Engineer: The target is the molybdopterin synthase sulfur carrier subunit from unclassified Euryarchaeota.

Target sequence: MNDAGGVKITLLAFGPLAETLNWKRNELTVPHSTKIDAVLRILEIDEWKSQGLLVAINGLRCGFEAELGQGDELALLPPVSGG

Starting nanobody: EVQLVESGGGLVQAGDSLRLSCTASGRIRESRAVAWFRQAPGKEREFVSVILRVLDFTDYADSVRGRFSISADSAKNTVYLQMNSLKPEDTAVYYCAVSRPIFDIFRPKVDDFDHWGQGTQVTVSS

Predicted complex (target, then binder):
């Protein structure tokens, strides 16, 4: 079961979020049906949600409840103002 | 700095059960996986089981699937490995470890873990 149980996604981080994470691009494997909100908890960046974080799958803005699929690119788009 | 102490190892006969405990000196973040690895004499450490609480995810090496069960008690900062139907091939030093933030949870490797316990010996006689 577990050999076929996960999806591999690409994470794209921008601006101050990339500095906080210390990467701009990374890969993550998660179980099927994993929601974006769970990924934010894995990365320990769920506090950014209240600060205006936006997310997109494959270039399309979406909600944090959206599920991730194999090969998805998840963009993490922080608020625009400095600091 | 999380420090890990394993306990519960010992000498048992084939078919017996043991429960190992891995107690952490402080809270382990739910975003970090806790895993058990084992090392038999003359062999490399090999993956046994993993739990990642943030995803409610557990997994097992094929050689122990169906016999071993991993669980956590977050109030006690403790992860358990219940080992049933033990075989002589399960003889090893068992280590618990805490992962780095990002790695492939479906293929855990020693290098994915940055905090390790001292190990506890499990010996299964035939």

Analyst: All structures and binding outcomes here are computed predictions, not measurements.

Engineer: Numbering sequentially along each chain, the first round changes the binder's K to R at position 109. Is that favourable for binding?

Analyst: It is predicted to be neutral. Neither side chain at this CDR3 position keeps a steady hold on the target, and both are positive. The starting design remains the template, the best design so far, on which each round builds.

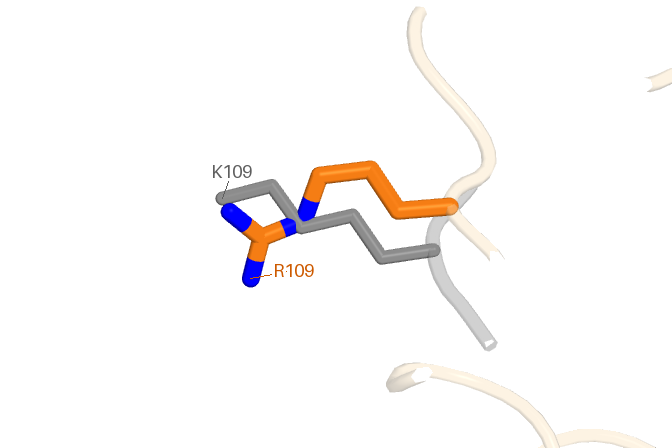
K to R at position 109, with the old side chain gray and the new one orange; target residues, blue in close-ups, are too distant to appear. Each close-up shows one of several predicted models, with close polar atoms joined by dashes; the text goes by what most predictions agree on, which may be fewer bonds.

Engineer: Would you expect D to I at position 104 to destabilise the complex?

Analyst: Yes, severely, in the prediction. D104 in CDR3 only brushes target T29, yet with isoleucine the binder cannot be placed reliably. That light contact doesn't explain so large a loss.

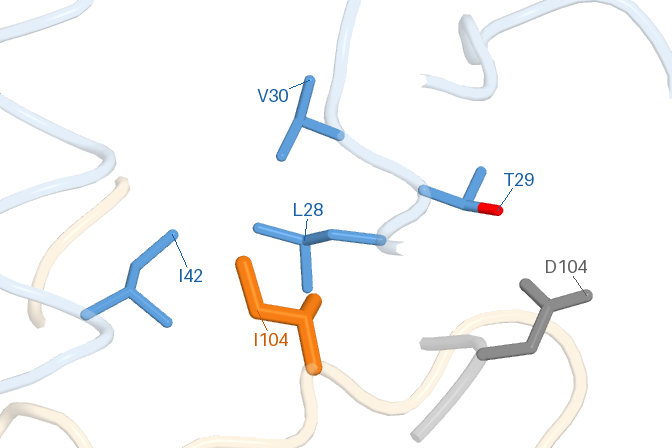
D to I at position 104, overlaid on the template's pose, with target L28, T29, V30 and I42.

Engineer: With L to M at position 55, is the complex more or less stable?

Analyst: Less stable, as modelled. L55 in CDR2 rests against target P31 and I42, while methionine leaves the binding geometry uncertain. Both are hydrophobic, so this patch may prefer leucine's branched shape to a more flexible chain.

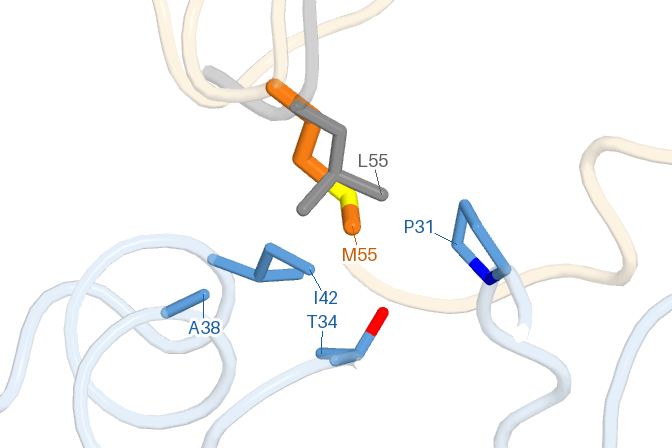
L to M at position 55, with target P31, T34, A38 and I42.

Engineer: Is F to N at position 106 a help, a hindrance or neither?

Analyst: A major predicted hindrance. F106 in CDR3 lies across target G5, G6, T29, V30 and P31, and the variant has no convincing placement. Glycines leave backbone exposed for a flat ring to cover, which small, polar asparagine probably cannot do.

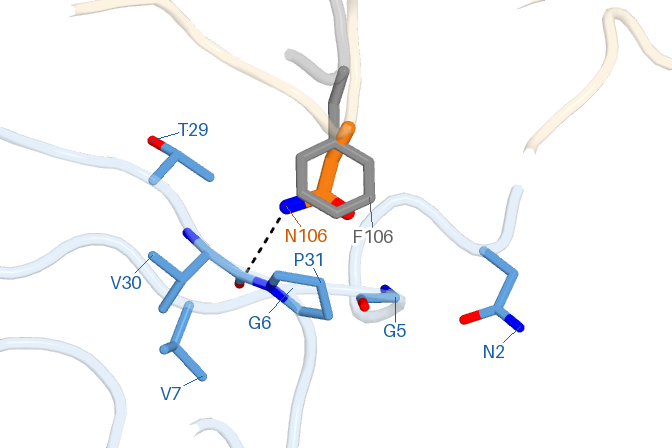
F to N at position 106, with target G5, G6, T29, V30 and P31.

Engineer: Take F to E at position 57, I to V at position 102 and F to T at position 106 together. Is binding up, down or flat?

Analyst: Predicted binding is down. In the template, F57 in CDR2 grazes target P31, I102 in CDR3 sits against target W23 and L43, and F106 covers its patch. The variant has no dependable pose. All three mutations remove hydrophobic surface, a plausible cause, but their effects can't be separated.

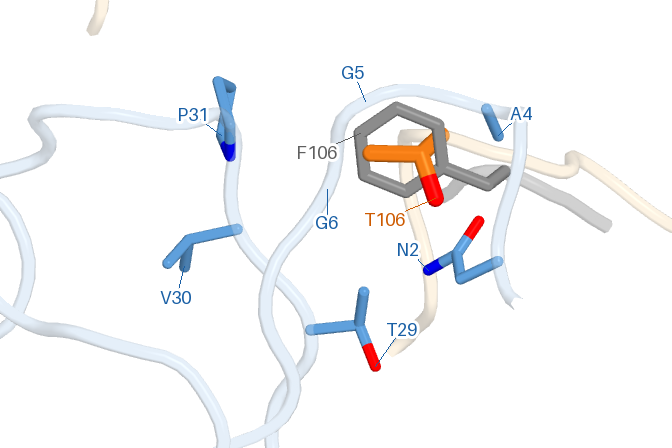
F to T at position 106, with target G5, G6, T29, V30 and P31.

Engineer: Is S to G at position 31 favourable?

Analyst: Yes, the prediction is favourable, and this becomes the template. S31 in CDR1 touches target I42 and E44 and hydrogen-bonds to the latter. Glycine gives that up and only skims target R41 and I42, but binder V54 gains packing against I42. Removing the side chain may let the neighbouring loop settle closer to the target's helix.

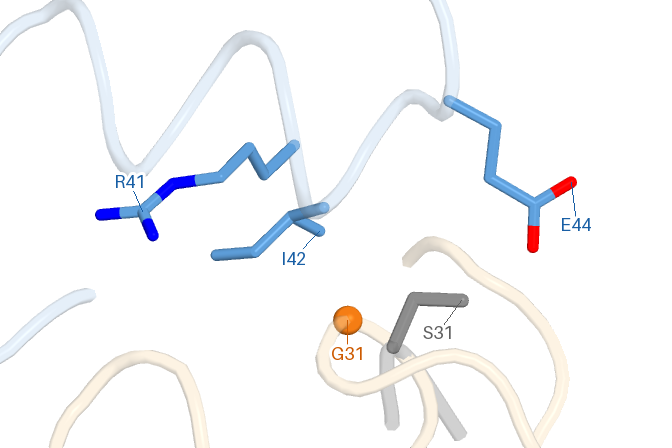
S to G at position 31, with target R41, I42 and E44.

Engineer: Would combining R to Q at position 29, G to S at position 31 and P to L at position 101 destabilise the complex?

Analyst: Yes, that is the prediction. In CDR1, Q29 loses arginine's salt bridge to target E44, while S31 recovers its hydrogen bond there. In CDR3, P101 hardly reaches target I42, whereas L101 leans on L43 and E44. Binder D104 gains packing with target T29, but V54 loses it with target I42. The added contacts apparently don't repay the losses, though no single mutation can be blamed.

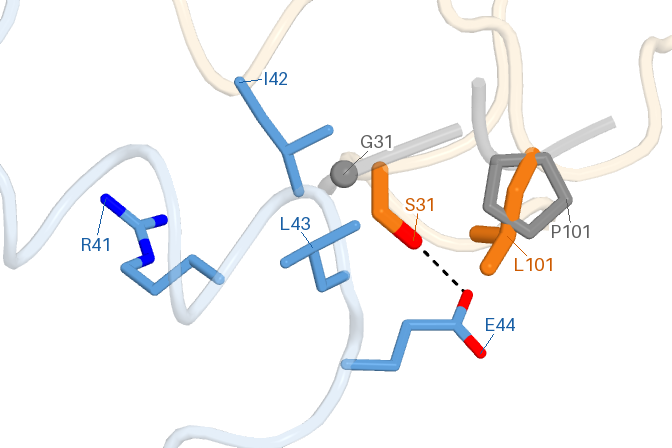
G to S at position 31 and P to L at position 101, with target R41, I42, L43 and E44.

Engineer: Does R to Y at position 32 make the complex more or less stable?

Analyst: Less stable, by computation. R32 in CDR1 forms a salt bridge with target E44. Tyrosine packs against E44 and hydrogen-bonds to it, but offers no opposite charge. Binder P101 and D104 gain contact with target I42 and T29 respectively, while I102 loses target W23 and L43. Both the missing charge and that shift in CDR3 packing could matter.

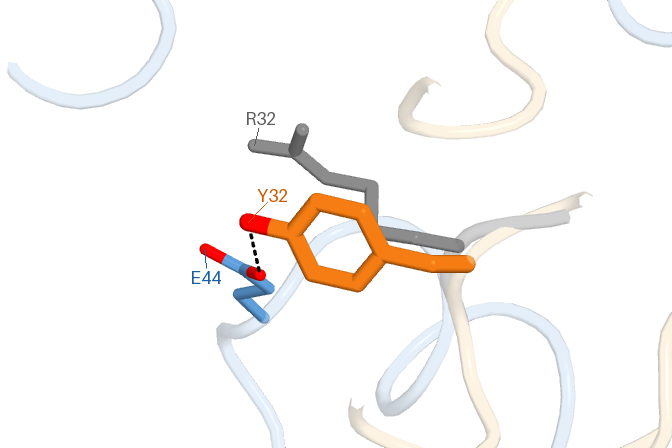
R to Y at position 32, with target E44.

Engineer: What is your verdict on D to E at position 104?

Analyst: A hindrance to predicted binding. The longer acid turns a faint contact with target T29 into a hydrogen bond, but binder I102 loses its packing against target W23. The new bond may be worth less than that hydrophobic contact.

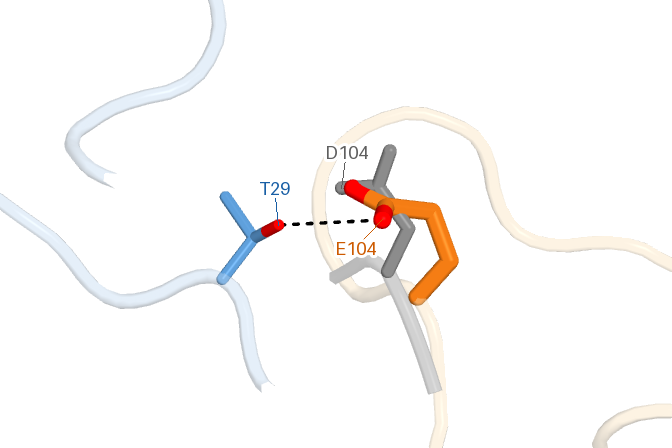
D to E at position 104, with target T29.

Engineer: Up, down or flat after E to Y at position 30?

Analyst: Modelled binding is sharply down. E30 in CDR1 makes a salt bridge with target R41, and tyrosine finds no lasting contact to replace it. That suggests this position needs a negative charge.

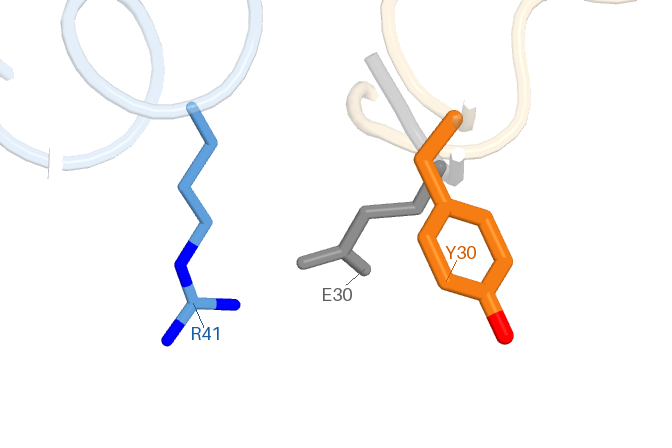
E to Y at position 30, with target R41.

Engineer: Is G to I at position 31 a favourable mutation?

Analyst: No, it is predicted to be very unfavourable. G31 lies just beside target R41 and I42, and with isoleucine no trustworthy arrangement emerges. A bulky, branched side chain probably crowds the helix or strains the loop.

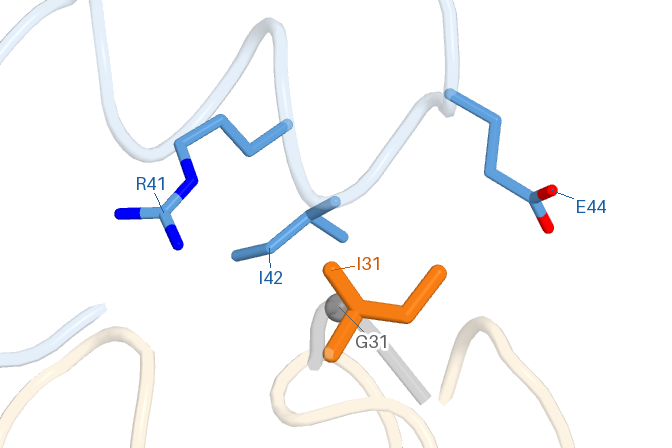
G to I at position 31, with target R41, I42 and E44.

Engineer: Would I to V at position 102, on its own, destabilise the complex?

Analyst: Yes, a less stable complex is expected. I102 nestles against target W23 and L43, whereas valine only grazes N26, E27, L28 and L43. One carbon smaller, it seems too short to fill this hydrophobic site.

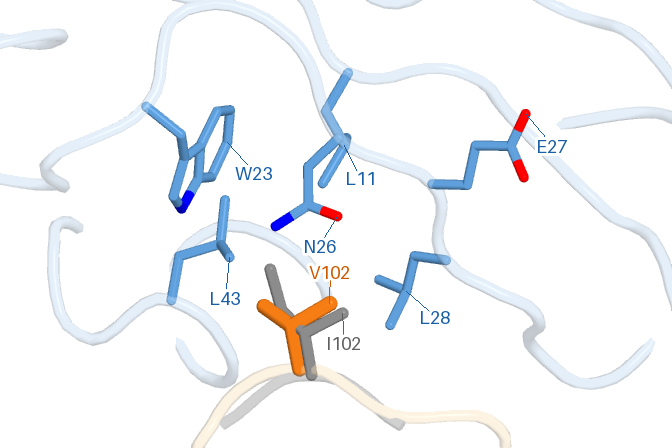
I to V at position 102, with target W23, N26, E27, L28 and L43.

Engineer: More or less stable with E to D at position 30?

Analyst: More stable in the prediction, so D30 joins G31 in the template. The salt bridge to target R41 survives, and binder L55 gains contact with target T34. The shorter acid may draw the binder closer while keeping the charge pair.

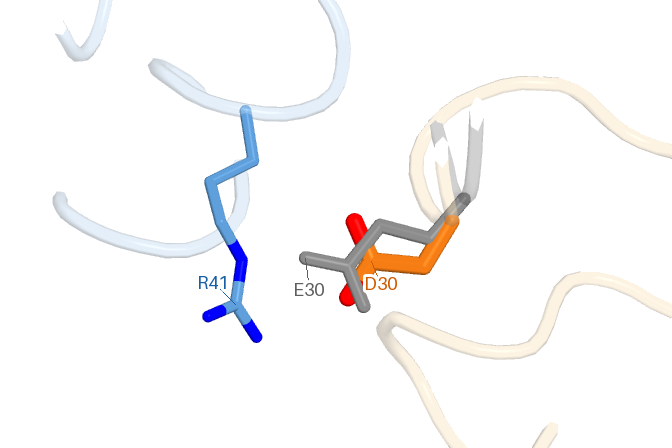
E to D at position 30, with target R41.

Engineer: Do R to P at position 29, I to L at position 102 and D to E at position 111 together help or hinder?

Analyst: Neither, as modelled, so the template stays. In it, R29 lies against target E44 and now pairs with target E47; proline keeps only a light touch on E44. L102 retains isoleucine's contacts with target W23, N26 and L43 and adds L28. Position 111 in CDR3 has no persistent contact either way. The gain and loss may cancel.

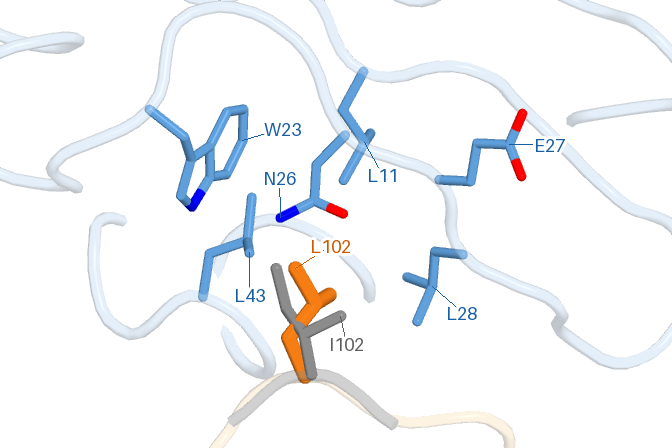
I to L at position 102, with target W23, N26, L28 and L43.

Engineer: Which way does binding go with G to L at position 31, L to W at position 55 and I to H at position 102?

Analyst: Far down, in the prediction. The template has G31 beside target R41 and I42, L55 on target P31, T34 and I42, and I102 on target W23, N26 and L43. The variant has no credible docked position. Bulk at the first two sites or polarity at the third could each be responsible.

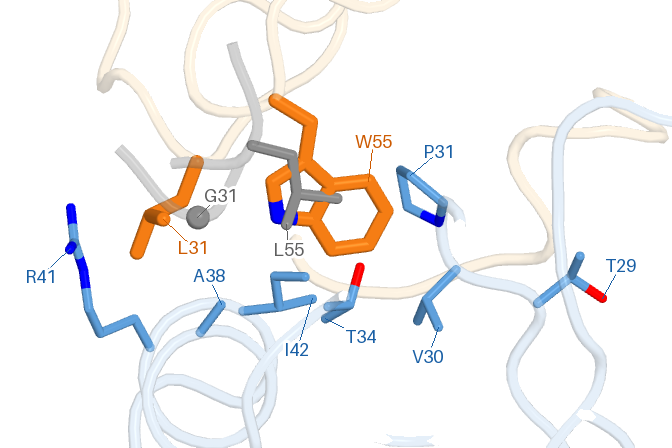
L to W at position 55 and G to L at position 31, with target P31, T34, A38, R41 and I42.

Engineer: Is it favourable to combine R to P at position 29, L to V at position 52 and I to L at position 102?

Analyst: Yes, predicted binding improves, and all three enter the template. P29 rests on target E44 but gives up the salt bridge to E47. In CDR2, L52 skims target I42, while V52 makes no sustained contact. L102 keeps target W23 and L43 and trades N26 for L28, and binder I105 gains packing against target P31.

P29 and L102 also appear in the neutral round with E111, which hints that V52 helps indirectly, perhaps by giving the loops room. No round tests it alone, though.

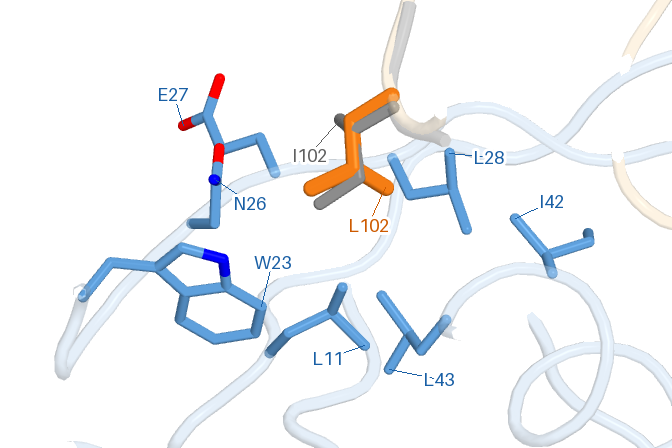
I to L at position 102, with target W23, N26, L28, I42 and L43.

Engineer: Would D to E at position 111 alone destabilise the complex?

Analyst: No, computed stability is about the same, and the template keeps D111. Neither acid engages the target steadily, and the charge is unchanged.

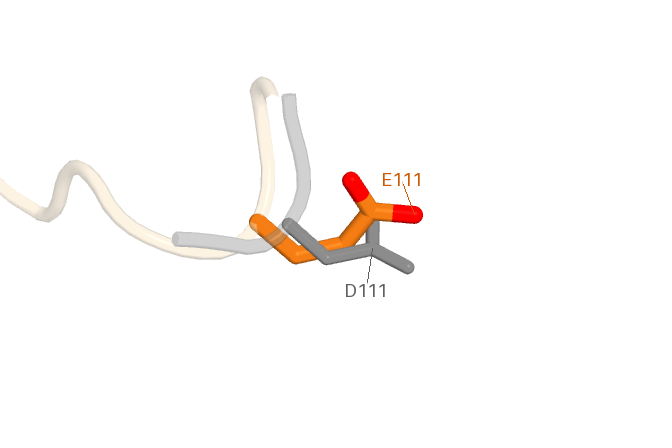
D to E at position 111, with no target residue near enough to draw.

Engineer: Which design is best overall?

Analyst: The current template, predicted to bind far better than the start. It carries R to P at position 29, E to D at position 30, S to G at position 31, L to V at position 52 and I to L at position 102.

Final sequence: EVQLVESGGGLVQAGDSLRLSCTASGRIPDGRAVAWFRQAPGKEREFVSVIVRVLDFTDYADSVRGRFSISADSAKNTVYLQMNSLKPEDTAVYYCAVSRPLFDIFRPKVDDFDHWGQGTQVTVSS

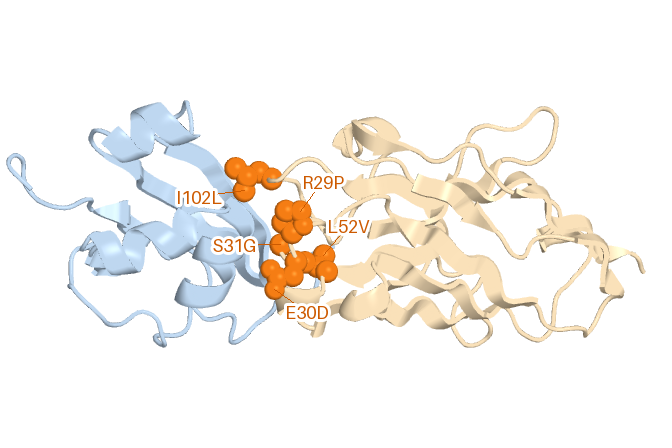
The whole final complex, with the target pale blue, the binder pale orange and side chains that differ from the start as orange spheres.

Engineer: What does this target want from a binder?

Analyst: The predictions favour closely fitted hydrophobic side chains with charge pairs alongside. Binder F106 lays an aromatic ring over target G5, G6 and T29 to P31, and L102 fits against target W23, L28 and L43. Binder V54 covers target A38, R41 and I42, while L55 meets target P31, T34 and I42. Binder F57 and I105 also gather around target P31.

In CDR1, they favour a short acid at position 30 for target R41, arginine at 32 for target E44, and glycine between them. They go against losing either charge, adding bulk at 31, shrinking 102, replacing the ring at 106 with a small polar group, or putting methionine at 55. Aspartate at 104 fares better than either replacement, while conservative swaps at 109 and 111 matter little. An extra hydrogen bond brings no predicted gain here when hydrophobic packing is lost along with it.